Tuning a minibinder against a staphylococcal acetyltransferase

The surface covered by this binder ran across several helices and loops of a GNAT family acetyltransferase from Staphylococcus, mixing exposed leucines and prolines with charged side chains. The binder, 63 residues long, met it with three helices and a tail. All structures and outcomes here were computed by prediction, and none was measured in an experiment.

Target sequence: MHFKKATIEDVAIIHKLMMDAFAEYANVKVPSTALLEKEDDIRKSFLHHKEEAIIAYDADKPVGMLRFKINNQALSFHRVSIDSKVQGRGIGKQLLNYLEYHSYQNGITELVCKVRMNVTKNMKFYSDLGYVISDKKILTKPNNQLLELATMTKLLN

Starting binder sequence: DVIAAMREFVRRASERISYFDALRAAYELWEELIRRAPDRRAAERLEEAFREFFNEDGDDGPG

Folding the sequences together gives this model.
Amino acid sequence: MHFKKATIEDVAIIHKLMMDAFAEYANVKVPSTALLEKEDDIRKSFLHHKEEAIIAYDADKPVGMLRFKINNQALSFHRVSIDSKVQGRGIGKQLLNYLEYHSYQNGITELVCKVRMNVTKNMKFYSDLGYVISDKKILTKPNNQLLELATMTKLLN
Amino acid sequence: DVIAAMREFVRRASERISYFDALRAAYELWEELIRRAPDRRAAERLEEAFREFFNEDGDDGPG
Repeated sequence: MHFKKATIEDVAIIHKLMMDAFAEYANVKVPSTALLEKEDDIRKSFLHHKEEAIIAYDADKPVGMLRFKINNQALSFHRVSIDSKVQGRGIGKQLLNYLEYHSYQNGITELVCKVRMNVTKNMKFYSDLGYVISDKKILTKPNNQLLELATMTKLLN
Repeated sequence: DVIAAMREFVRRASERISYFDALRAAYELWEELIRRAPDRRAAERLEEAFREFFNEDGDDGPG
């Protein structure tokens, strides 16, 4: 398993991994807006909004990614995507462990993500990695469905 | 307010089509509004509103 900081030429790989990983959220009460993003939107975010990404490879095959932004000493990440055919093999843990190592080496003191509170497997995944809930909010979506989001944070020493 | 207008657009559209399809229609409409913005500052304001409207859905980690 090796990890690579994405370049602009990796946008298609990132988009494909994201669409595969988030497909399960197309038919839920509050669909994921990841499913609406286009390659060009990701490219613009890299070029104009200081977004970056890390890609995990199993040999030559991209099997995971996450997107992130750095603000001061905090790194916020989102769209954690693992190839559905290899989920349950600890790839997500390895990706997040690499993110921690890389972040620490670059002077980052905290990692931040937002998690849907009703997706208990994801809440547990981050909790097992040492993330704690630092904030909660309830969003009312245009279809009047409620979305409960936890901000989960890990402090790096 | 453009965010309030877009929320109402999605709400009304979702009475006729699926909520996901209403969100897709809103996404495409917003892209067109940005493309047709009269100047760079107007486009930037629309892009900021677009991100606010579409980025509050949470990230899901791997299983």

At the start, binder F20, R24, Y27 and F54 gathered around target L36, while binder R7, V10, Y19 and F53 surrounded target P142. Each candidate carried mutations in the binder and was compared with the parent, the best design up to that point.

The first candidate combined E31→R and D57→E, and computed binding stayed about level. On helix 2, R31 turned a like-charge encounter with target D41 into a salt bridge, but gave up the bridge to target K38. In the tail, E57 paired with target K141 instead of R79 and lost hydrogen bonds to target T33 and R116. Gains and losses may have cancelled, and the starting design remained the parent.

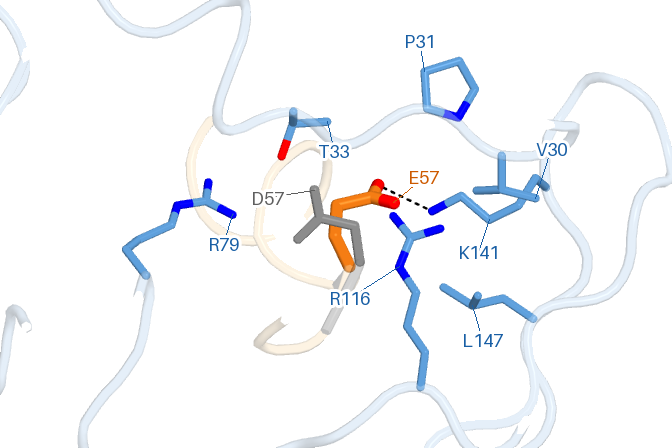
D57→E near target T33, R79 and K141, with the old side chain gray, the new one orange and target residues blue. The close-ups each come from a single predicted structure, whose polar contacts are dashed; some don't hold up in repeat predictions, and the text doesn't count them.

With E56→P and G61→S, both in the tail, computed binding went up. Position 56 left target L139 and K141 to rest against H78 and R79. Where glycine had made little contact, S61 hydrogen-bonded to target E24 and the backbone of A21, and its own backbone paired with target V80 and I82. Proline plausibly restrained the tail while serine anchored it, though their effects were not separated. Both were carried forward.

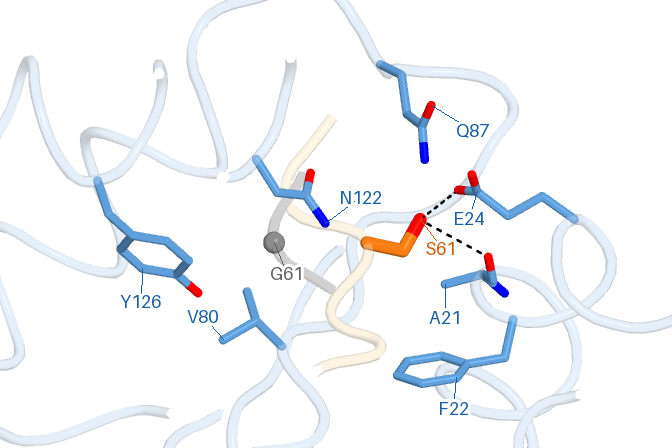
G61→S with target A21, F22, E24 and V80.

The set Y27→R, D57→L and S61→Y was predicted to be damaging. On helix 2, R27 formed a salt bridge with target D41 but brought a positive charge near target K38. L57 could not keep the aspartate's bridges to target R116 and K141, and Y61 abandoned the serine's hydrogen bonds to lie against target N122, F125 and Y126. Any of these could have contributed.

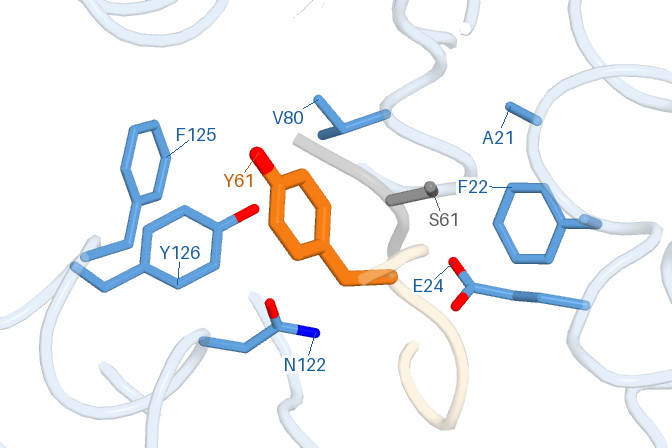
S61→Y with target A21, E24, N122, F125 and Y126.

Next came E15→Q and F53→L, and computed binding went down sharply. Position 15, on helix 1, had no lasting target contact in either form. On helix 3, F53 had pressed against target P142, which leucine hardly reached, and binder D57 also lost its bridge to target R116. Aromatic rings sit well against proline, so losing the ring was the likelier cause.

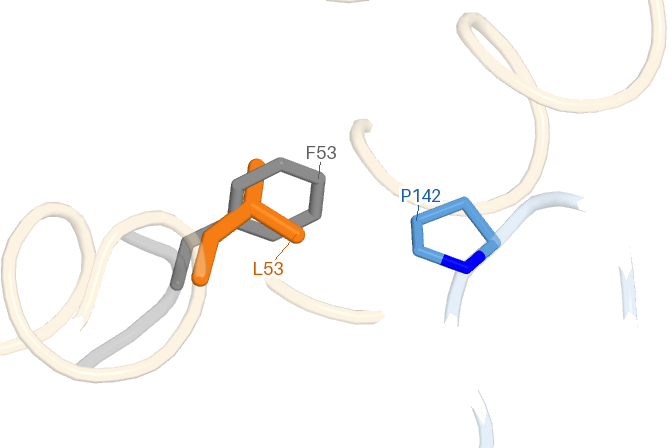
F53→L beside target P142.

Pairing A49→G with S61→G sent computed binding down. Returning position 61 to glycine removed its hydrogen bonds to target A21, E24, V80 and I82, and binder D60 lost its bond to target Y126. This suggested that the serine mattered. However, glycine at position 49, although clear of the target, might also have loosened helix 3.

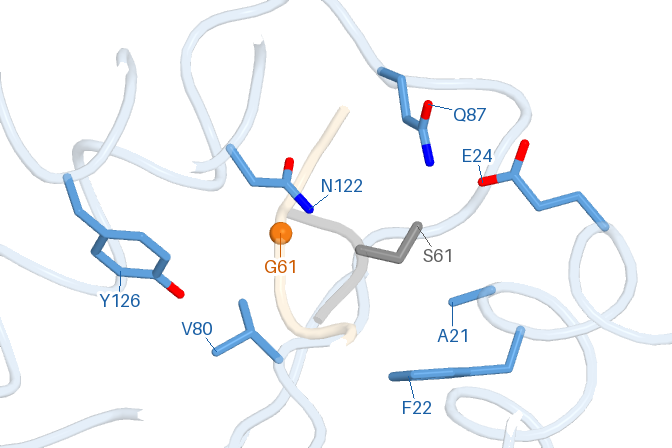
S61→G with target A21, E24 and V80.

A candidate with R24→K and F54→Q was predicted to be severely damaging. K24 still touched target L36, but Q54 lost the phenylalanine's contact with target L36 and only grazed T33. The binder shifted, breaking the hydrogen bonds from its R7 to target T140 and from its Y27 to target D41. The large nonpolar ring at the end of helix 3 had probably helped seat the whole bundle.

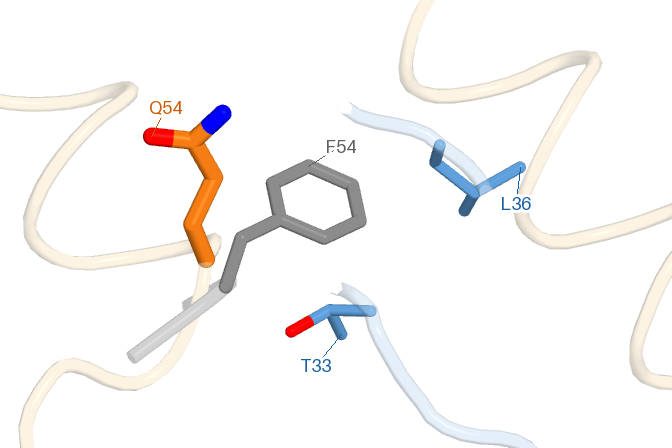
F54→Q with target T33 and L36.

Together, A13→L, N55→G and G63→Q were predicted to be advantageous. Q63 kept a backbone hydrogen bond with target G88 and added a bond to the backbone of target K121, while binder P62 gained contact with target V80. L13 made no steady target contact and G55 very little, so any benefit from them may have come through helix stability or an easier turn into the tail. All three entered the new parent.

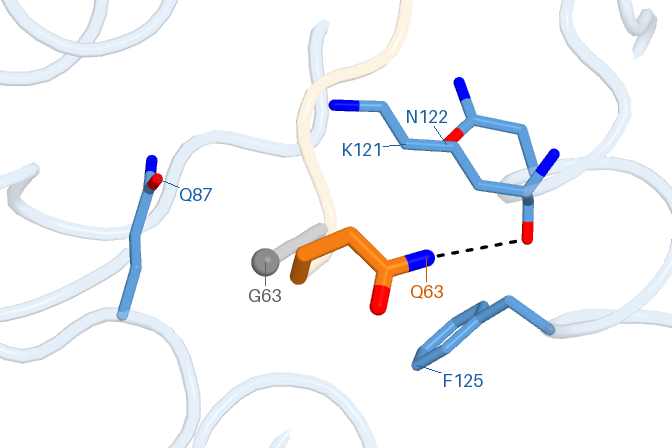
G63→Q with target Q87, K121 and N122.

Two mutations on helix 3, F50→K and E52→Q, were predicted to be tolerated, with no clear gain. K50 reached target D41 in a new salt bridge, while position 52 stayed out of contact. Binder E31 lost its bridge to target K38, possibly offsetting the addition. The parent was kept.

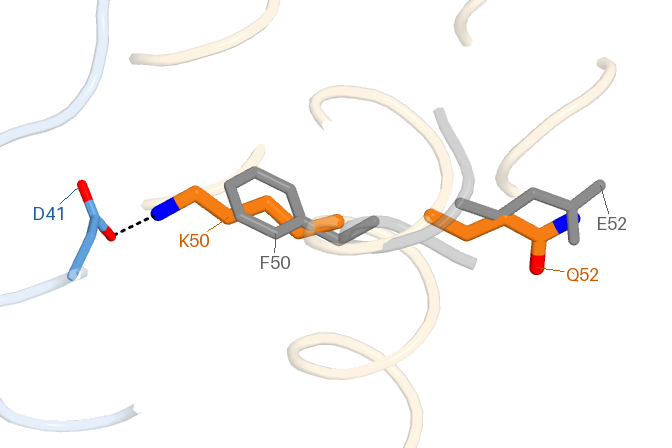
F50→K and E52→Q with target D41.

When F50→K was combined with W30→F, computed binding went up. K50 again bridged to target D41, and binder E31 again lost target K38. Position 30, on helix 2, had no steady target contact with either ring, so the contacts did not explain the difference from the previous candidate. A better fit within the binder was one possibility. This candidate became the parent.

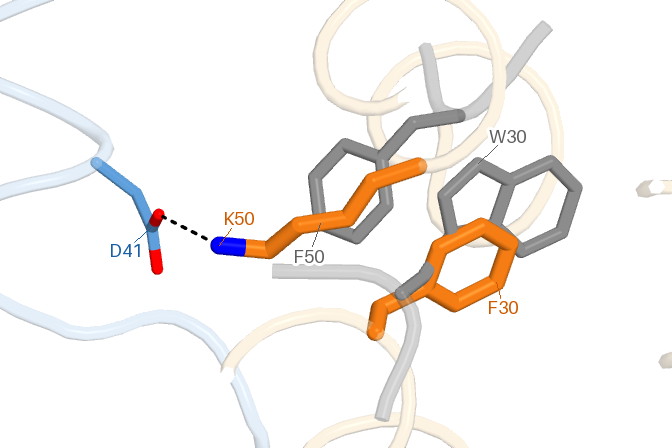
F50→K and W30→F with target D41.

Under R7→K, Y27→F and E28→D, computed binding went far down. On helix 1, K7 lost the arginine's hydrogen bond to the backbone of target T140 and most of its contact with P142. F27 still lay against target L36 and D41, but had no hydroxyl to bond to the aspartate. D28 preserved the bridge to target K38. Even chemically similar replacements could thus remove specific hydrogen bonds.

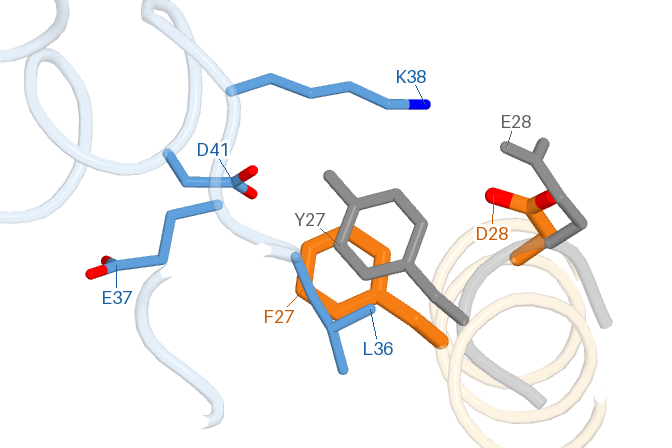
Y27→F and E28→D with target L36, K38 and D41.

F20→L with Q63→G left computed binding essentially unchanged. On helix 2, L20 kept target P31 and exchanged target L35 and L36 for A26, while binder L23 picked up contact with target L36, perhaps compensating. G63 lost the backbone bond to target G88, which suggested that the tip of the tail was not critical. Neither mutation was retained.

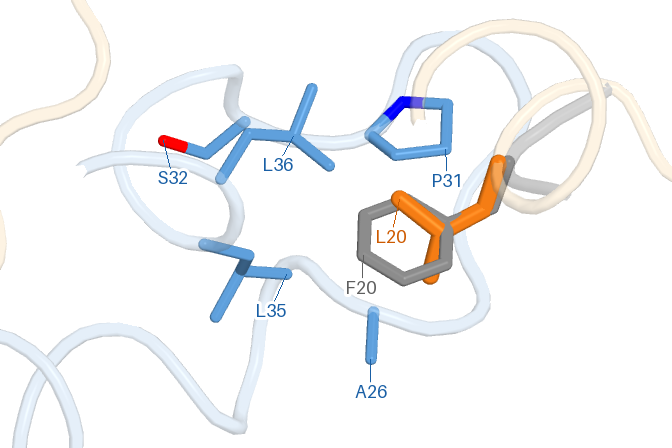
F20→L with target A26, P31, L35 and L36.

The pair S14→A and Y27→L was predicted to be strongly damaging. S14, on helix 1, had only brushed target N143. L27 held on to target L36 but lost the tyrosine's contacts with target K38 and D41, including the hydrogen bond. Nonpolar contact alone seemed a poor match for this partly charged patch.

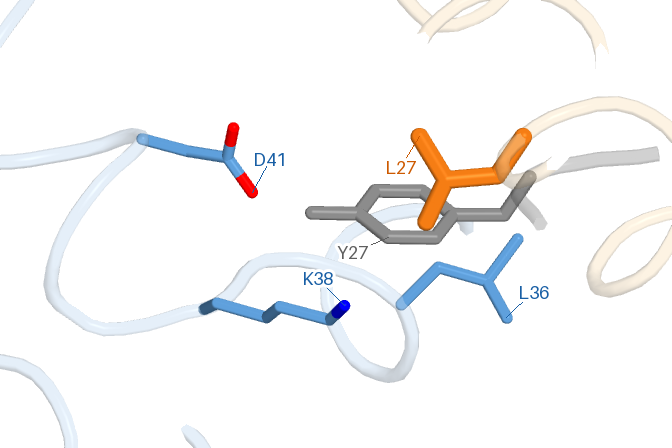
Y27→L with target L36, K38 and D41.

R7→Q and D59→A were predicted to be tolerated, and the parent stood. Q7 lost the bond to target T140. In the tail, A59 stayed against target F22 and Y25 but lost the hydrogen bond to target S32 and the bridge to R79. New bonds from binder D57 to target S32 and T33 may have compensated. The result hinted that the earlier fall with R7→K owed more to the accompanying mutations.

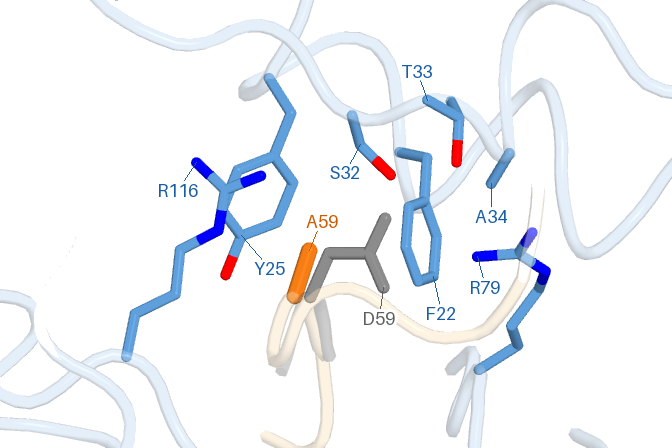
D59→A with target F22, Y25, S32 and R79.

For R11→Y, Y27→M and P56→Q, computed binding went down. Position 11 remained at the fringe of the target loop around P142. M27, like leucine, kept target L36 but not K38 or D41, and Q56 kept target H78 but not R79. The missing tyrosine was again a reasonable suspect, although the tail had also lost its proline.

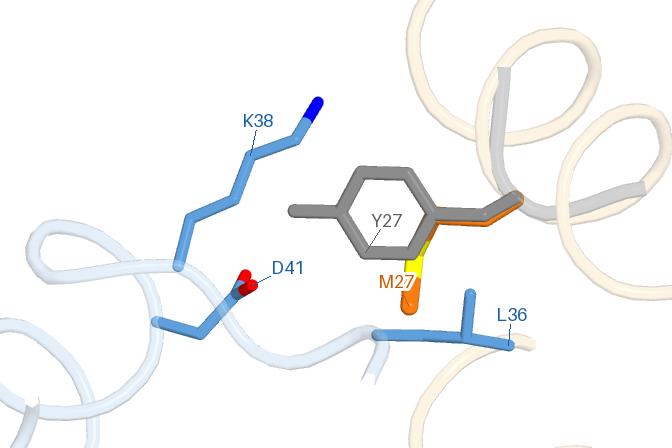
Y27→M with target L36, K38 and D41.

The combination of V10→F, D57→I and S61→F was predicted to be highly damaging. This candidate could not be placed reliably on the target, so its contacts were unknown. In the parent, V10 touched target P142, D57 bridged to target R116 and K141, and S61 was held by hydrogen bonds. Bulkier nonpolar side chains may have crowded these sites while removing polar partners.

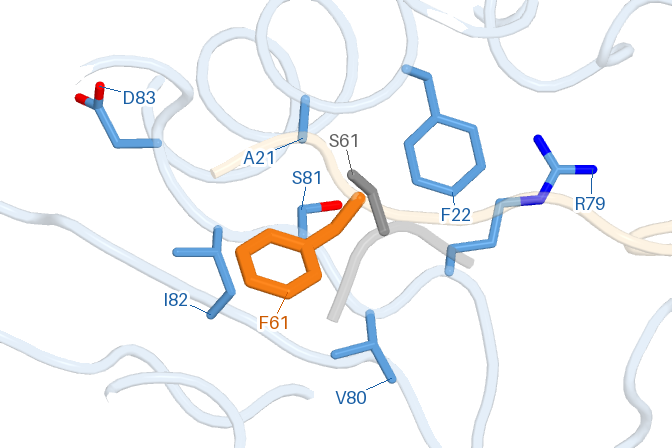
S61→F laid onto the parent's pose, with target A21, F22, V80 and I82.

After P56→E and S61→P, computed binding went down. E56 left target H78 and R79 for a salt bridge with target K114. P61, with neither a hydroxyl nor a backbone NH to donate, lost the serine's hydrogen bonds and rested on target V80, N122, F125 and Y126. Binder G58 also lost its backbone pairing with target R116, suggesting a disturbance along the tail.

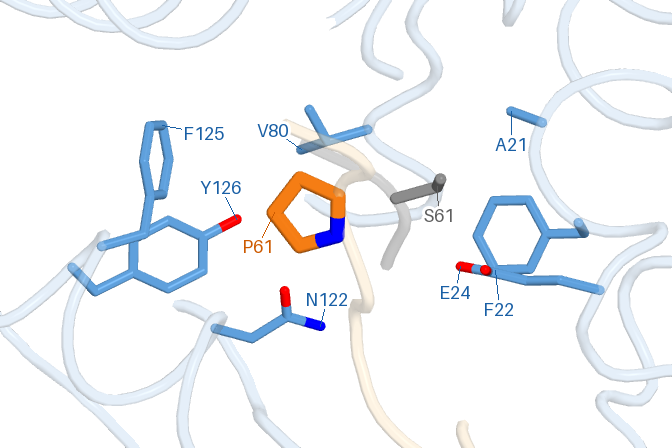
S61→P with target V80, N122, F125 and Y126.

Another tail candidate, D59→L with S61→D, was predicted to be damaging. L59 lay against target F22, Y25, S32 and R116 without the aspartate's polar bonds, and D61 made only glancing contact. Since alanine at position 59 had been tolerated, position 61 was the likelier source, perhaps because a carboxylate was unwelcome beside target E24.

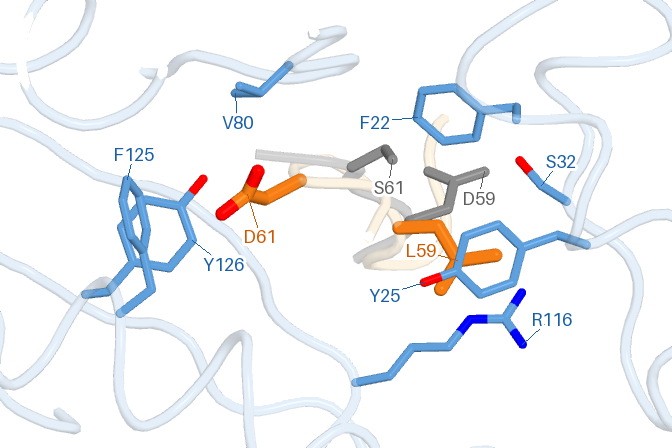
S61→D and D59→L with target F22, Y25, S32 and V80.

L23→S together with S61→F brought computed binding down. F61 kept the backbone pairing with target V80 and I82 and touched target A21, E24, Y25 and Q87, but the serine's hydrogen bonds to A21 and E24 were gone. Position 23 scarcely met target L36 in either form, though serine there could have weakened helix 2.

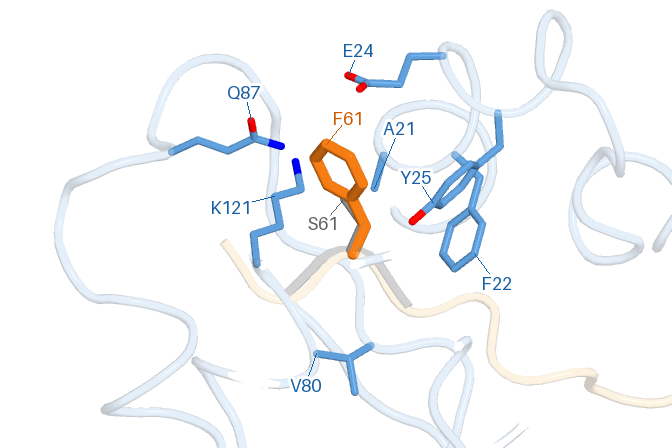
S61→F with target A21, E24, Y25 and Q87.

A candidate bearing L46→I, S61→P and Q63→S was predicted to be damaging. Position 46, on helix 3, stayed off the interface, and S63 traded the backbone bond with target G88 for a bond to target K121. P61 again lost the serine's hydrogen bonds, and binder G58 lost its backbone-to-backbone pairing with target R116. New contacts with target N122 and R116 apparently did not make up for this.

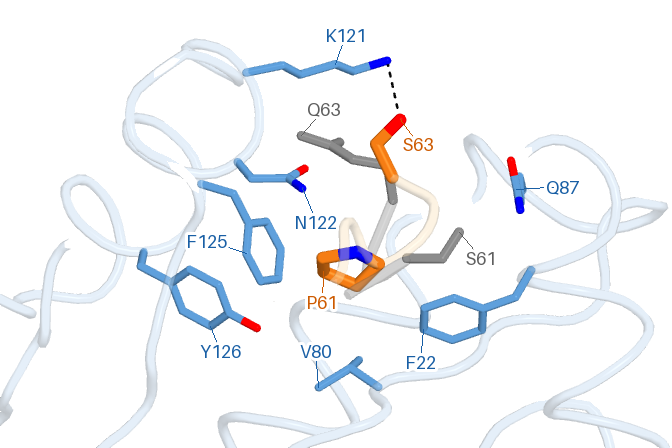
S61→P and Q63→S with target V80, K121 and N122.

The best design overall was therefore the parent carrying A13→L, W30→F, F50→K, N55→G, E56→P, G61→S and G63→Q. Its computed binding was far above that of the start, and its interface was predicted with confidence.

Final binder sequence: DVIAAMREFVRRLSERISYFDALRAAYELFEELIRRAPDRRAAERLEEAKREFFGPDGDDSPQ

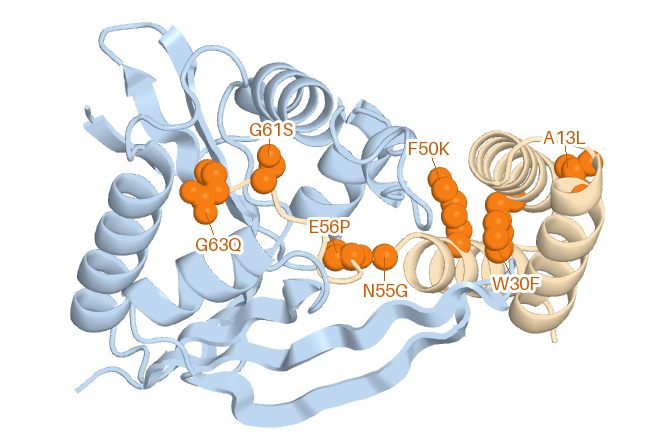
The final complex, with the target pale blue, the binder pale orange and side chains that differ from the start shown as orange spheres.

Because mutations always came in groups, the preference at any single position remained an inference. On the binder's helices, the predictions favored aromatic rings at 53 and 54, against target P142 and L36 respectively, and a tyrosine at 27 that could both touch target L36 and hydrogen-bond to D41. Lysine at 50, facing target D41, was favored in company with phenylalanine at 30. Binder positions 7, 20, 59 and 63 accepted at least some change.

In the tail, the predictions favored proline at 56, an acidic residue at 57 near target R116 and K141, and a small hydroxyl-bearing serine at 61 that bonded through both side chain and backbone. They argued against removing the rings at 53 and 54, replacing the tyrosine at 27, making 57 nonpolar, or putting glycine, proline, aspartate or an aromatic residue at 61.